# Fitting a helical minibinder to a DUF2780 protein

Leucine is the signature residue of this site, recurring along a mostly helical surface with lysines scattered among it. The target is a DUF2780 domain-containing protein from Pirellulimonas nuda, possibly a single domain of it, and the binder is a 68-residue design with two helices.

Target sequence: MSLVDDLVQQLGVSADQAEGGTGLMMKLAKEKLSSGDFSQISELIPGLDGMLGKAPDLEAPSSEAGEQGGMLKALGGITKQLGLGDIGEKLGDLAKVAKGFESLGLDTAMISKFATAILAYLKSQGGEQVAAILKNVLK

Starting binder: SKAEKKAKREKRIKRIPALFKLIIAKIMAAGRLMKANGGNVDKEKIKKDIEKDVKDYEKDKSELLDDD

In silico complex, binder last:
């Protein structure tokens, strides 16, 4: 049974939502992991490259008058002024994922559910070490 | 019991996004306060309050991902 099938059945999401949400989370993981570490994940998830292409474009042009883009820049500036170190970067990354999930019609609570389902899937494929790699990025 | 464990997990799943939204709101409010007062605010007090919520948020995420 595929990861997409697990997400659809367990979370009640559509196939498009499952692929897009997985793509969003794996796009973030790809940015934070070495190519070797990411390859280990992609070897256990058939079609992952396709799912990366179905992730909503977080840099898409928007008519929200730059409000979402302005918020992300403001978060970085404000956290820097407060001396919150790399917390601002982490929050910006999570805000982008949250925005992507909402554009797919998914509640932001689904981010946690997707994370646990993906980790469980990797473990079910015999990839406990690979799941640990991904878990460290998703914490 | 199994039902209690499931209930705790569902409560944590709901709390994580609520804490995230609270943290964002506090940061944005701090930004507005600093802008309104020309940066004349107690930044250390604001930082510590936000850091506490971030610690709670990260603890909830870690416990969720470890408690599969």
């Amino acid at each position: 049974m595929s990861l997409v099938d697990d997400l659809v059945q367990q979370l009640g999401v559509s196939a498009d939502q499952a692929e897009g949400g997985t793509g969003l989370m794996m796009k973030l993981a790809k940015e934070k992991l070495s190519s070797g570490d990411f390859s280990q994940i992609s070897e256990l998830i058939p079609g992952l490259d396709g799912m990366l292409g179905k992730a909503p474009d977080l840099e898409a042009p928007s008519s929200e008058a730059g409000e979402q883009g302005g918020m992300l820049k403001a978060l970085g500036g404000i956290t820097k002024q407060l001396g919150l170190g790399d917390i601002g970067e982490k929050l910006g990354d999570l805000a982008k994922v949250a925005k992507g999930f909402e554009s797919l019609g998914l509640d932001t609570a689904m981010i946690s559910k997707f994370a646990t389902a993906i980790l469980a899937y990797l473990k079910s494929q015999g990839g406990e070490q690979v799941a640990a790699i991904l878990k460290n990025v998703l914490k | 019991s199994k039902a209690e464990k499931k209930a705790k997990r569902e409560k944590r799943i709901k709390r994580i996004p609520a804490l995230f939204k609270l943290i964002i709101a506090k940061i944005m409010a701090a930004g507005r306060l600093m802008k309104a007062n020309g940066g004349n605010v107690d930044k250390e007090k604001i930082k510590k309050d936000i850091e506490k919520d971030v610690k709670d948020y990260e603890k909830d995420k870690s416990e969720l991902l470890d408690d599969d």

Every structure and binding outcome here comes from a computer model, not from measurement. Each round mutates the parent sequence, meaning the best binder so far.

## Round 1

Problem. Binder Y57 rests on target L94, while K61 grazes target L94, L138 and K139, both from helix 2. Do Y57F and K61L reduce predicted affinity?

Solution. No, it stays about level, and the parent stands. F57 still meets L94, suggesting the hydroxyl is dispensable. L61 only brushes L138 and K139, and binder L65 loses K139.

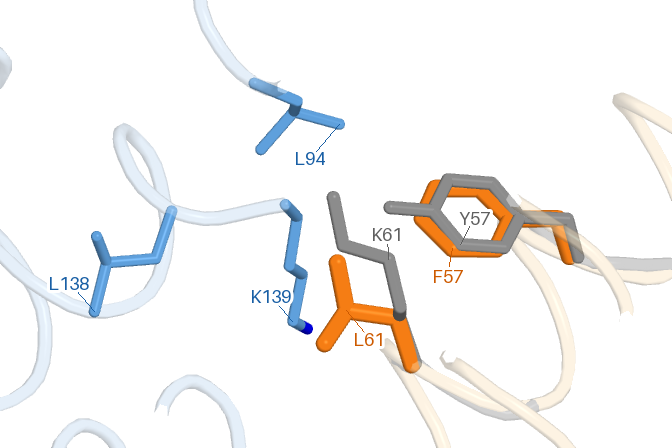
Y57F and K61L near target L94, L138 and K139, with old side chains gray, new ones orange and target residues blue. Dashes in these pictures mark polar contacts in a single prediction; the description keeps to bonds found in a majority of the models.

## Round 2

Problem. In helix 1, binder I27 nestles against target L75, I78 and T79, and in helix 2, Y57 meets target L94. Do I27R and Y57F compromise modelled binding?

Solution. Yes, severely, and no reliable pose emerges. Since Y57F was tolerated before, the likely cause is arginine's charge in a largely nonpolar hollow.

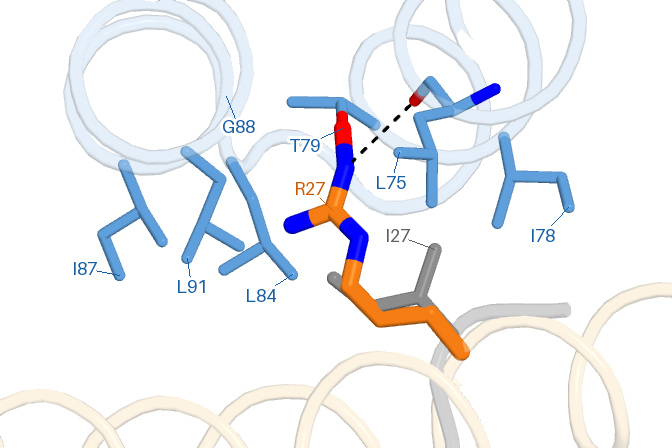
I27R among target L75, I78, T79 and L91.

## Round 3

Problem. Binder M28 (helix 1) lies against target M71 and A74, and V54 (helix 2) against target I87. Is the M28I, V54I variant predicted to bind less well?

Solution. No, about as well, so the parent remains. I54 keeps I87, while I28 merely skims target L75 and I78. Binder D68 loses its salt bridge to target K123. The lost contacts appear to matter little here.

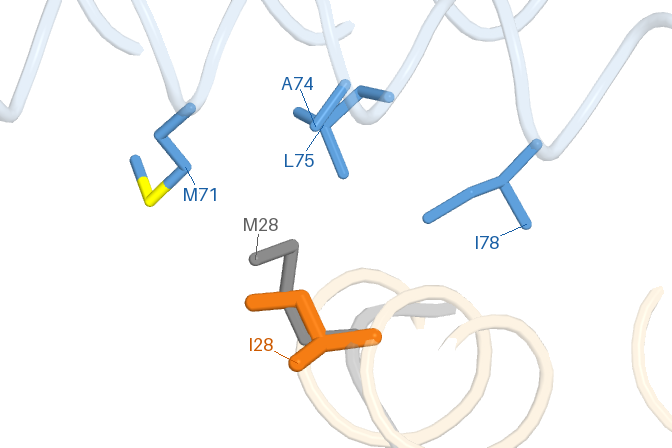
M28I beside target M71, A74, L75 and I78.

## Round 4

Problem. Binder I27 contacts target L75, I78 and T79, and L64, late in helix 2, covers target S112 and T116. Do I27L and L64D reduce predicted affinity?

Solution. Yes, and the binder's placement becomes uncertain. Leucine's different branching may fit the hollow poorly, or aspartate may be costly to shield from water.

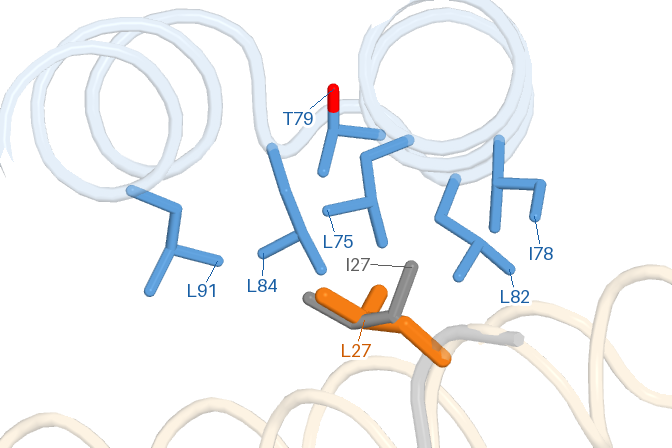
I27L near target L75, I78 and T79.

## Round 5

Problem. Binder F20, in helix 1, sits against target L91, L94 and A95. M28 meets target M71 and A74, and L64 meets target S112 and T116. Do F20Y, M28Q and L64Q compromise modelled binding?

Solution. Yes. Y20 loses A95, Q28 only grazes target M71 and L75, and Q64 finds no lasting partner. Binder S62 also stops resting on target K139. All the mutations add polarity to nonpolar side chains, a plausible shared cause.

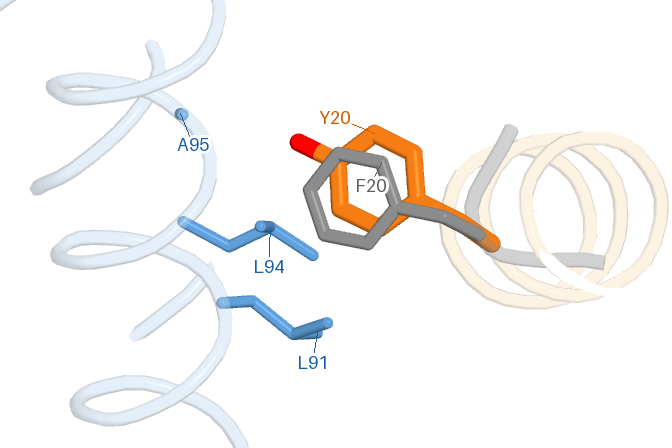
F20Y against target L91, L94 and A95.

## Round 6

Problem. Binder I16 (helix 1) brushes target S112, while L65 (helix 2) sits among target L119, K135, L138 and K139. Is the I16F, L65M variant expected to bind less well?

Solution. Yes, and the model cannot place it with confidence. Phenylalanine may crowd the interface, or flexible methionine may fill leucine's place less snugly.

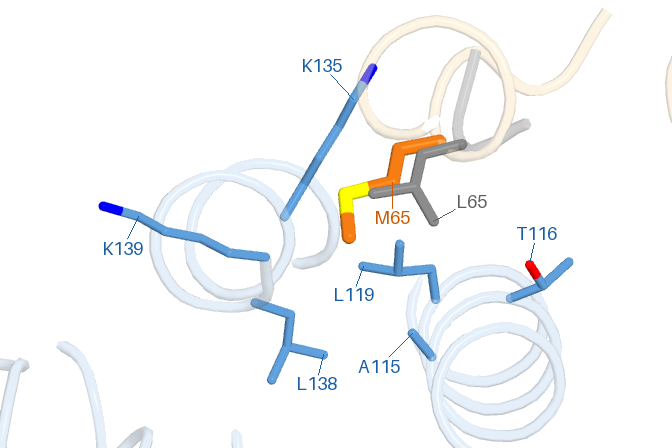
L65M among target L119, K135, L138 and K139.

## Round 7

Problem. Binder K6, early in helix 1, has no regular partner, and I27 touches target L75, I78 and T79. Do K6A and I27V reduce predicted affinity?

Solution. No, it is essentially unchanged, and the parent stays. A6 remains uninvolved and V27 keeps the same partners, though binder S62 no longer leans on target K139. Valine shares isoleucine's beta branch, which may preserve the fit.

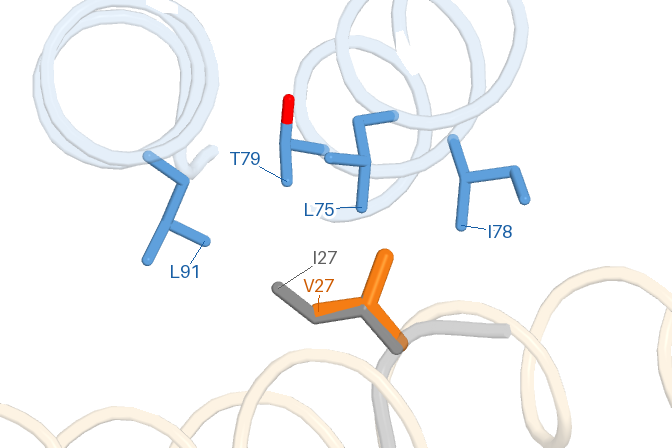
I27V beside target L75, I78, T79 and L91.

## Round 8

Problem. Binder I13 (helix 1) leans on target K113, and I46 (helix 2) on target L82. Do I13Q and I46Y compromise modelled binding?

Solution. No, they roughly match the parent, which is retained. Q13 still lies along K113, while Y46 only skims L82. These may be edge positions where polar groups can reach water.

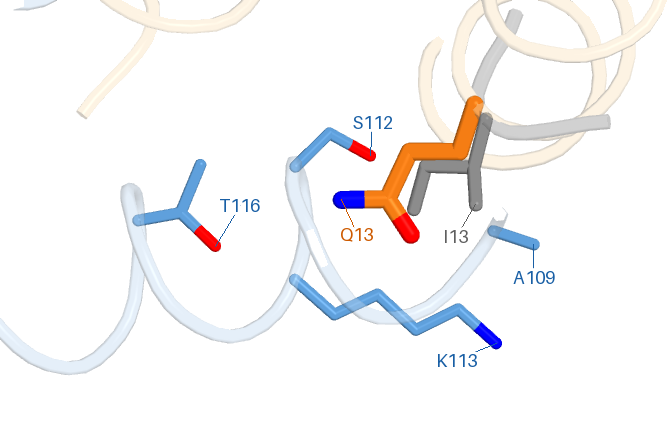
I13Q near target A109, S112 and K113.

## Round 9

Problem. Binder F20 contacts target L91, L94 and A95, and G31, further along helix 1, grazes target I78. Is the F20L, G31V variant predicted to bind less well?

Solution. Yes, and no dependable pose is found. Leucine may underfill the ring's space, or valine may intrude where glycine allows a close approach.

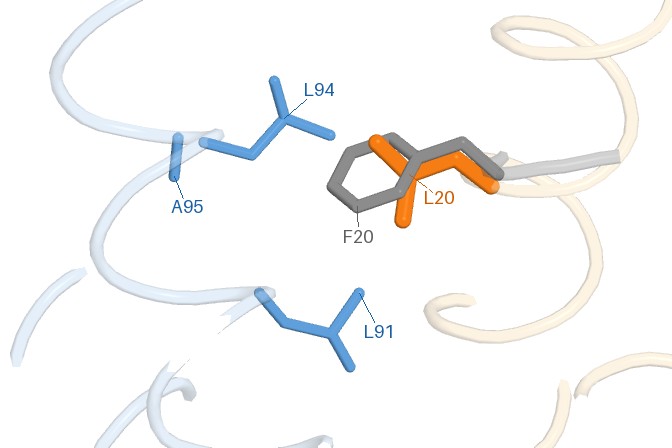
F20L beside target L91, L94 and A95.

## Round 10

Problem. Binder P17, within helix 1, touches target A109, and I27 touches target L75, I78 and T79. D56, in helix 2, has no steady partner. Do P17A, I27V and D56A reduce predicted affinity?

Solution. No, they raise it greatly, and this variant becomes the parent. A17 reaches target T108 as well as A109, V27 keeps its partners, and A56 stays uninvolved. Binder E10 gains a salt bridge to target K113, I13 gains target A109, and F20 gains target A98. Replacing proline restores a backbone hydrogen-bond donor and may let helix 1 settle closer, although P17A is never tested alone.

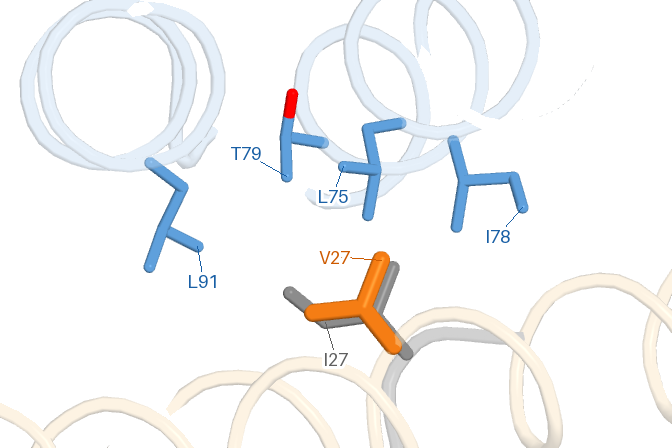
I27V against target L75, I78, T79 and L91.

## Round 11

Problem. Binder A30 (helix 1) brushes target L82, and V54 meets target I87. Do A30V and V54M compromise modelled binding?

Solution. No, they about match the parent, which stays. V30 presses on L82, and M54 spans target I87, K90 and L91, while binder M34 trades L82 for target I78. More contact does not guarantee a better prediction.

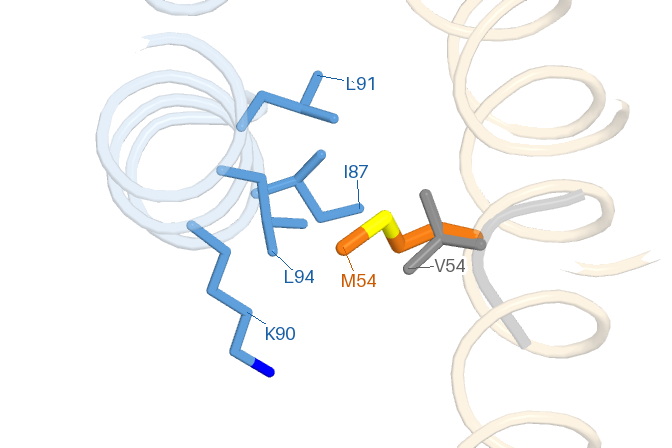
V54M near target I87, K90 and L91.

## Round 12

Problem. Binder K61 hydrogen-bonds to the backbone of target L138 and lies against target K139. Nearby E63 has no lasting partner. Is the K61L, E63I variant expected to bind less well?

Solution. No, it is predicted to bind better and becomes the parent. L61 gives up the hydrogen bond but keeps K139, and I63 makes no steady contact. Removing a positive charge beside K139 may help, but K61L brought no gain in round 1, so the contacts leave this result unexplained.

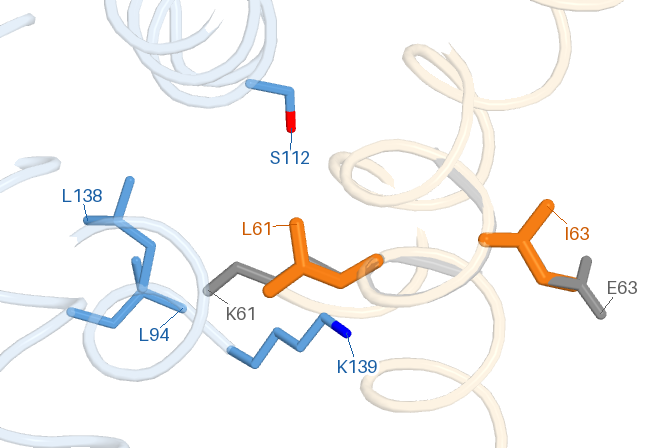
K61L and E63I near target S112, L138 and K139.

## Round 13

Problem. Binder E10 pairs with target K113, A30 grazes target L82, and L65 sits among target L119, K135, L138 and K139. Do E10I, A30V and L65Y reduce predicted affinity?

Solution. Yes, sharply, and the binder adopts a different pose. I10 now meets target Q129 and I133, V30 meets target M71, L75 and L91, and Y65 hydrogen-bonds to target D37. A30V was tolerated earlier, so suspicion falls on the lost salt bridge or tyrosine's bulk.

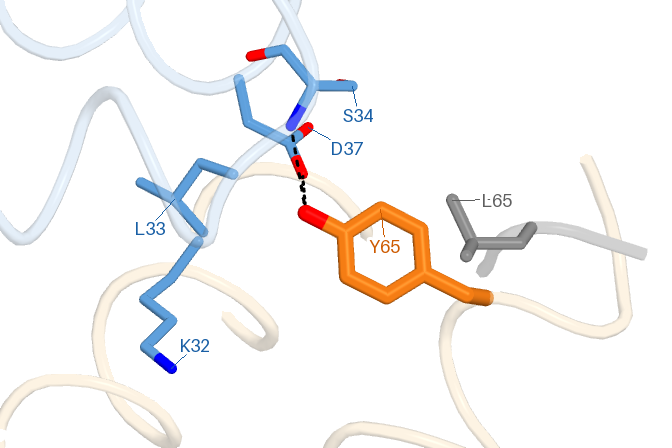
L65Y near target K32, L33, S34 and D37, with the old binder laid onto the new pose.

## Round 14

Problem. Binder E10 forms a salt bridge with target K113, and L61 rests on target K139. Do E10K and L61S compromise modelled binding?

Solution. Yes. K10 has no stable partner, S61 only brushes target L138 and K139, and binder A17 loses target T108. Lysine facing lysine probably repels, and serine offers little surface for packing.

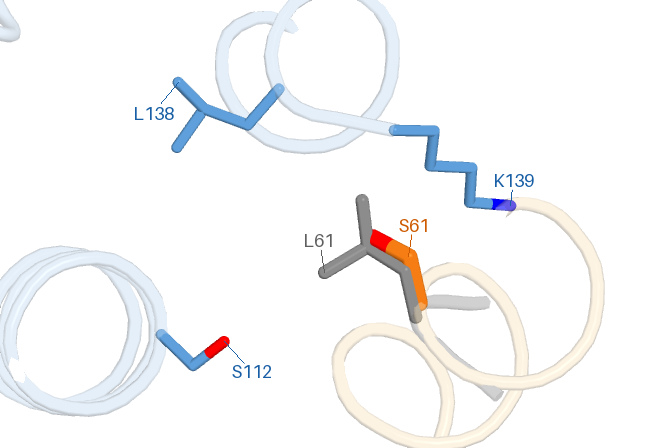
L61S near target S112, L138 and K139.

## Round 15

Problem. Binder I13 now spans target A109, S112 and K113, and M28 spans target M71, A74 and L75. Is the I13T, M28V variant predicted to bind less well?

Solution. Yes, much less well. T13 retains only K113, V28 just skims M71 and L75, and binder A17 and F20 both lose target T108. I13Q and M28I were tolerated in the starting design, so these shorter replacements may lack reach, or the present fit may be more demanding.

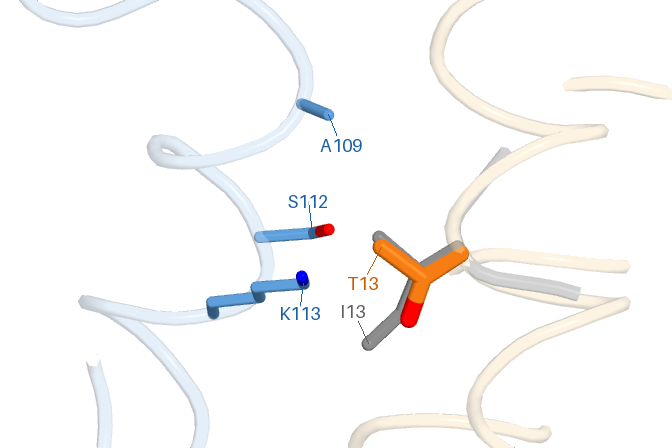
I13T beside target A109, S112 and K113.

## Round 16

Problem. Binder I50 (helix 2) rests on L84 in a target loop. Binder E58 and the terminal D68 form salt bridges with target K90 and K123, respectively. Do I50R, E58D and D68Y reduce predicted affinity?

Solution. Yes, heavily, leaving no trustworthy pose. Arginine brings charge to a hydrophobic patch, aspartate may fall short of K90, and tyrosine cannot form a salt bridge. Any of these could contribute.

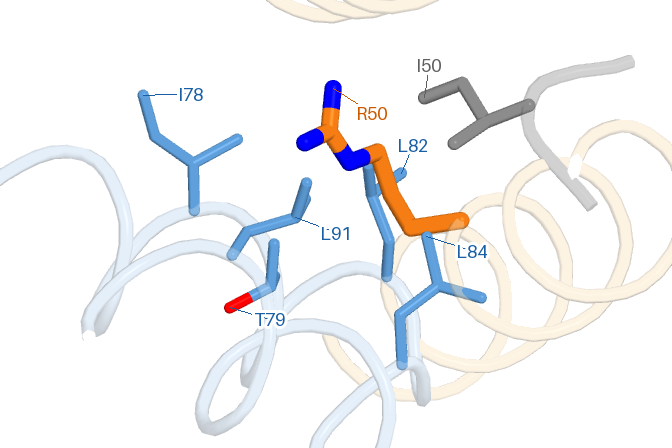
I50R near target L82, L84 and L91, with the variant laid onto the earlier design's pose.

## Round 17

Problem. Binder V54 touches target I87, and D67, at the end of helix 2, has no regular partner. Do V54A and D67A compromise modelled binding?

Solution. No, they improve it, giving a new parent. A54 keeps I87 and A67 stays uninvolved. Binder K47 gains target G83 and E51 gains I87, while M28 loses target A74. Alanine favors helices, and its small size may let helix 2 sit closer, though the mutations' effects cannot be separated.

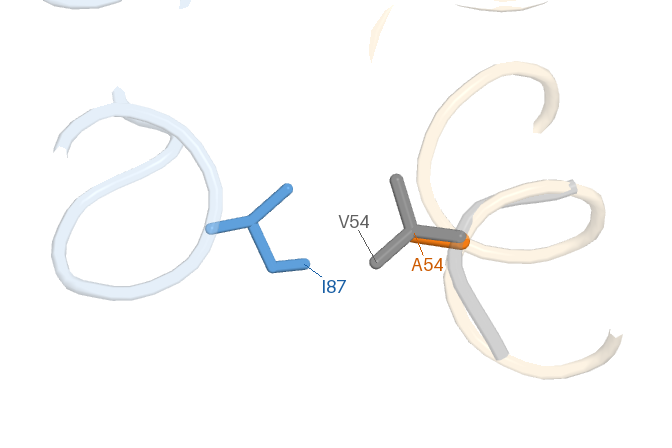
V54A beside target I87.

## Round 18

Problem. Binder E10 pairs with target K113, I24 (helix 1) lies against target L75 and L91, and L61 now only grazes target L138 and K139. Is the E10R, I24V, L61M variant expected to bind less well?

Solution. Yes, and the pose shifts. M61 rests on K139, but R10 finds no steady partner and V24 only brushes target M71, L75 and L91. Charge reversal and thinner central packing are both plausible causes.

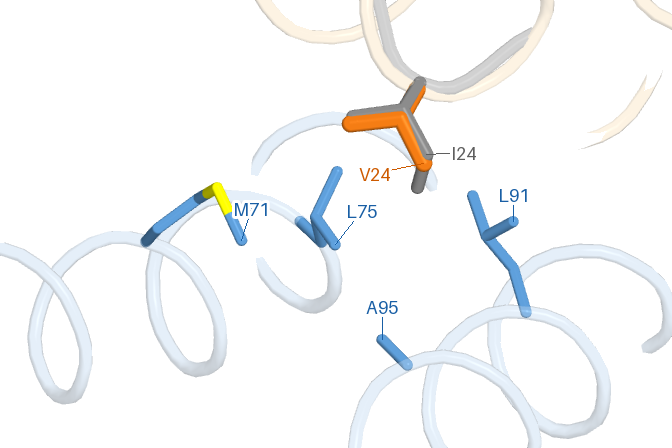
I24V near target M71, L75, L91 and A95.

## Round 19

Problem. In helix 2, binder K43 lies on target L82, I50 lies on target L84, and D66 forms salt bridges with target K135 and K139. Do K43H, I50Y and D66Q reduce predicted affinity?

Solution. Yes, drastically, and the model settles on no clear pose. Histidine lacks lysine's long aliphatic stem, tyrosine may crowd L84, and glutamine removes a complementary charge. The blame cannot be divided.

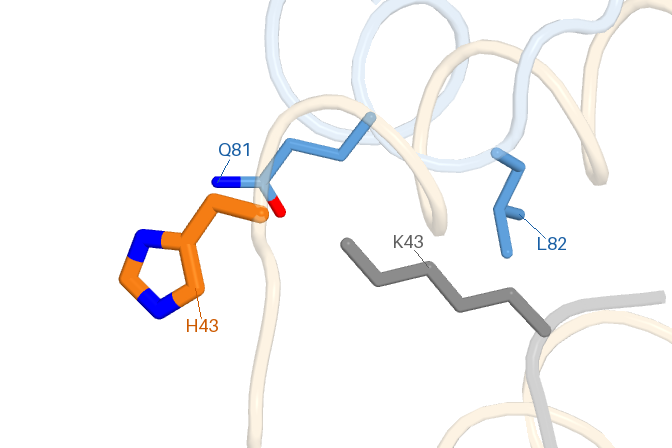
K43H near target Q81 and L82, with the variant laid onto the earlier design's pose.

## What the target wants

The best design comes from round 17 and carries P17A, I27V, V54A, D56A, K61L, E63I and D67A. It is predicted to bind far better than the start, with a confidently modelled interface.

Final binder: SKAEKKAKREKRIKRIAALFKLIIAKVMAAGRLMKANGGNVDKEKIKKDIEKDAKAYEKDLSILLDAD

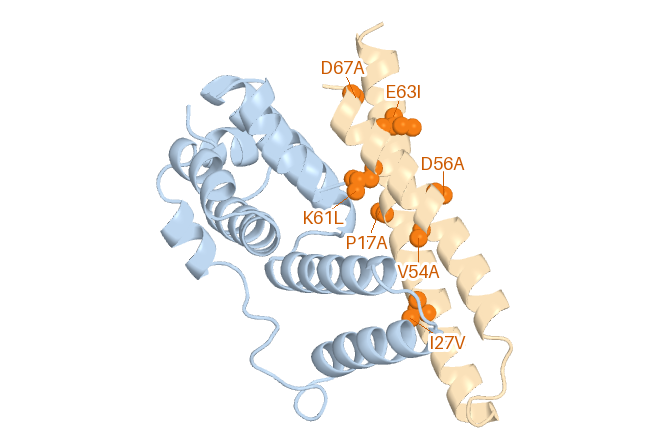
The final complex, with the target pale blue, the binder pale orange and side chains that differ from the start as orange spheres.

The predictions favor a hydrophobic center flanked by acidic residues, although every round combines mutations, so preferences at single positions are inferred. On binder helix 1, they favor F20 against target L91, L94 and A95, I24 against target L75 and L91, and valine or isoleucine at 27 against target L75, I78 and T79. Binder I13 and M28 extend this surface, and alanine appears preferable to proline at 17.

On helix 2, they favor I50 against target L84, alanine at 54 beside target I87, an aromatic ring at 57 against target L94, and leucines at 64 and 65 against target T116, L119 and L138. Around the edge, binder E10 pairs with target K113, E58 with target K90, and D66 with target K135 and K139.

The modelled results argue against charged or polar groups in the hydrophobic center, shortening binder residues 13, 20 and 24, and giving up the acids at 10, 58 and 66.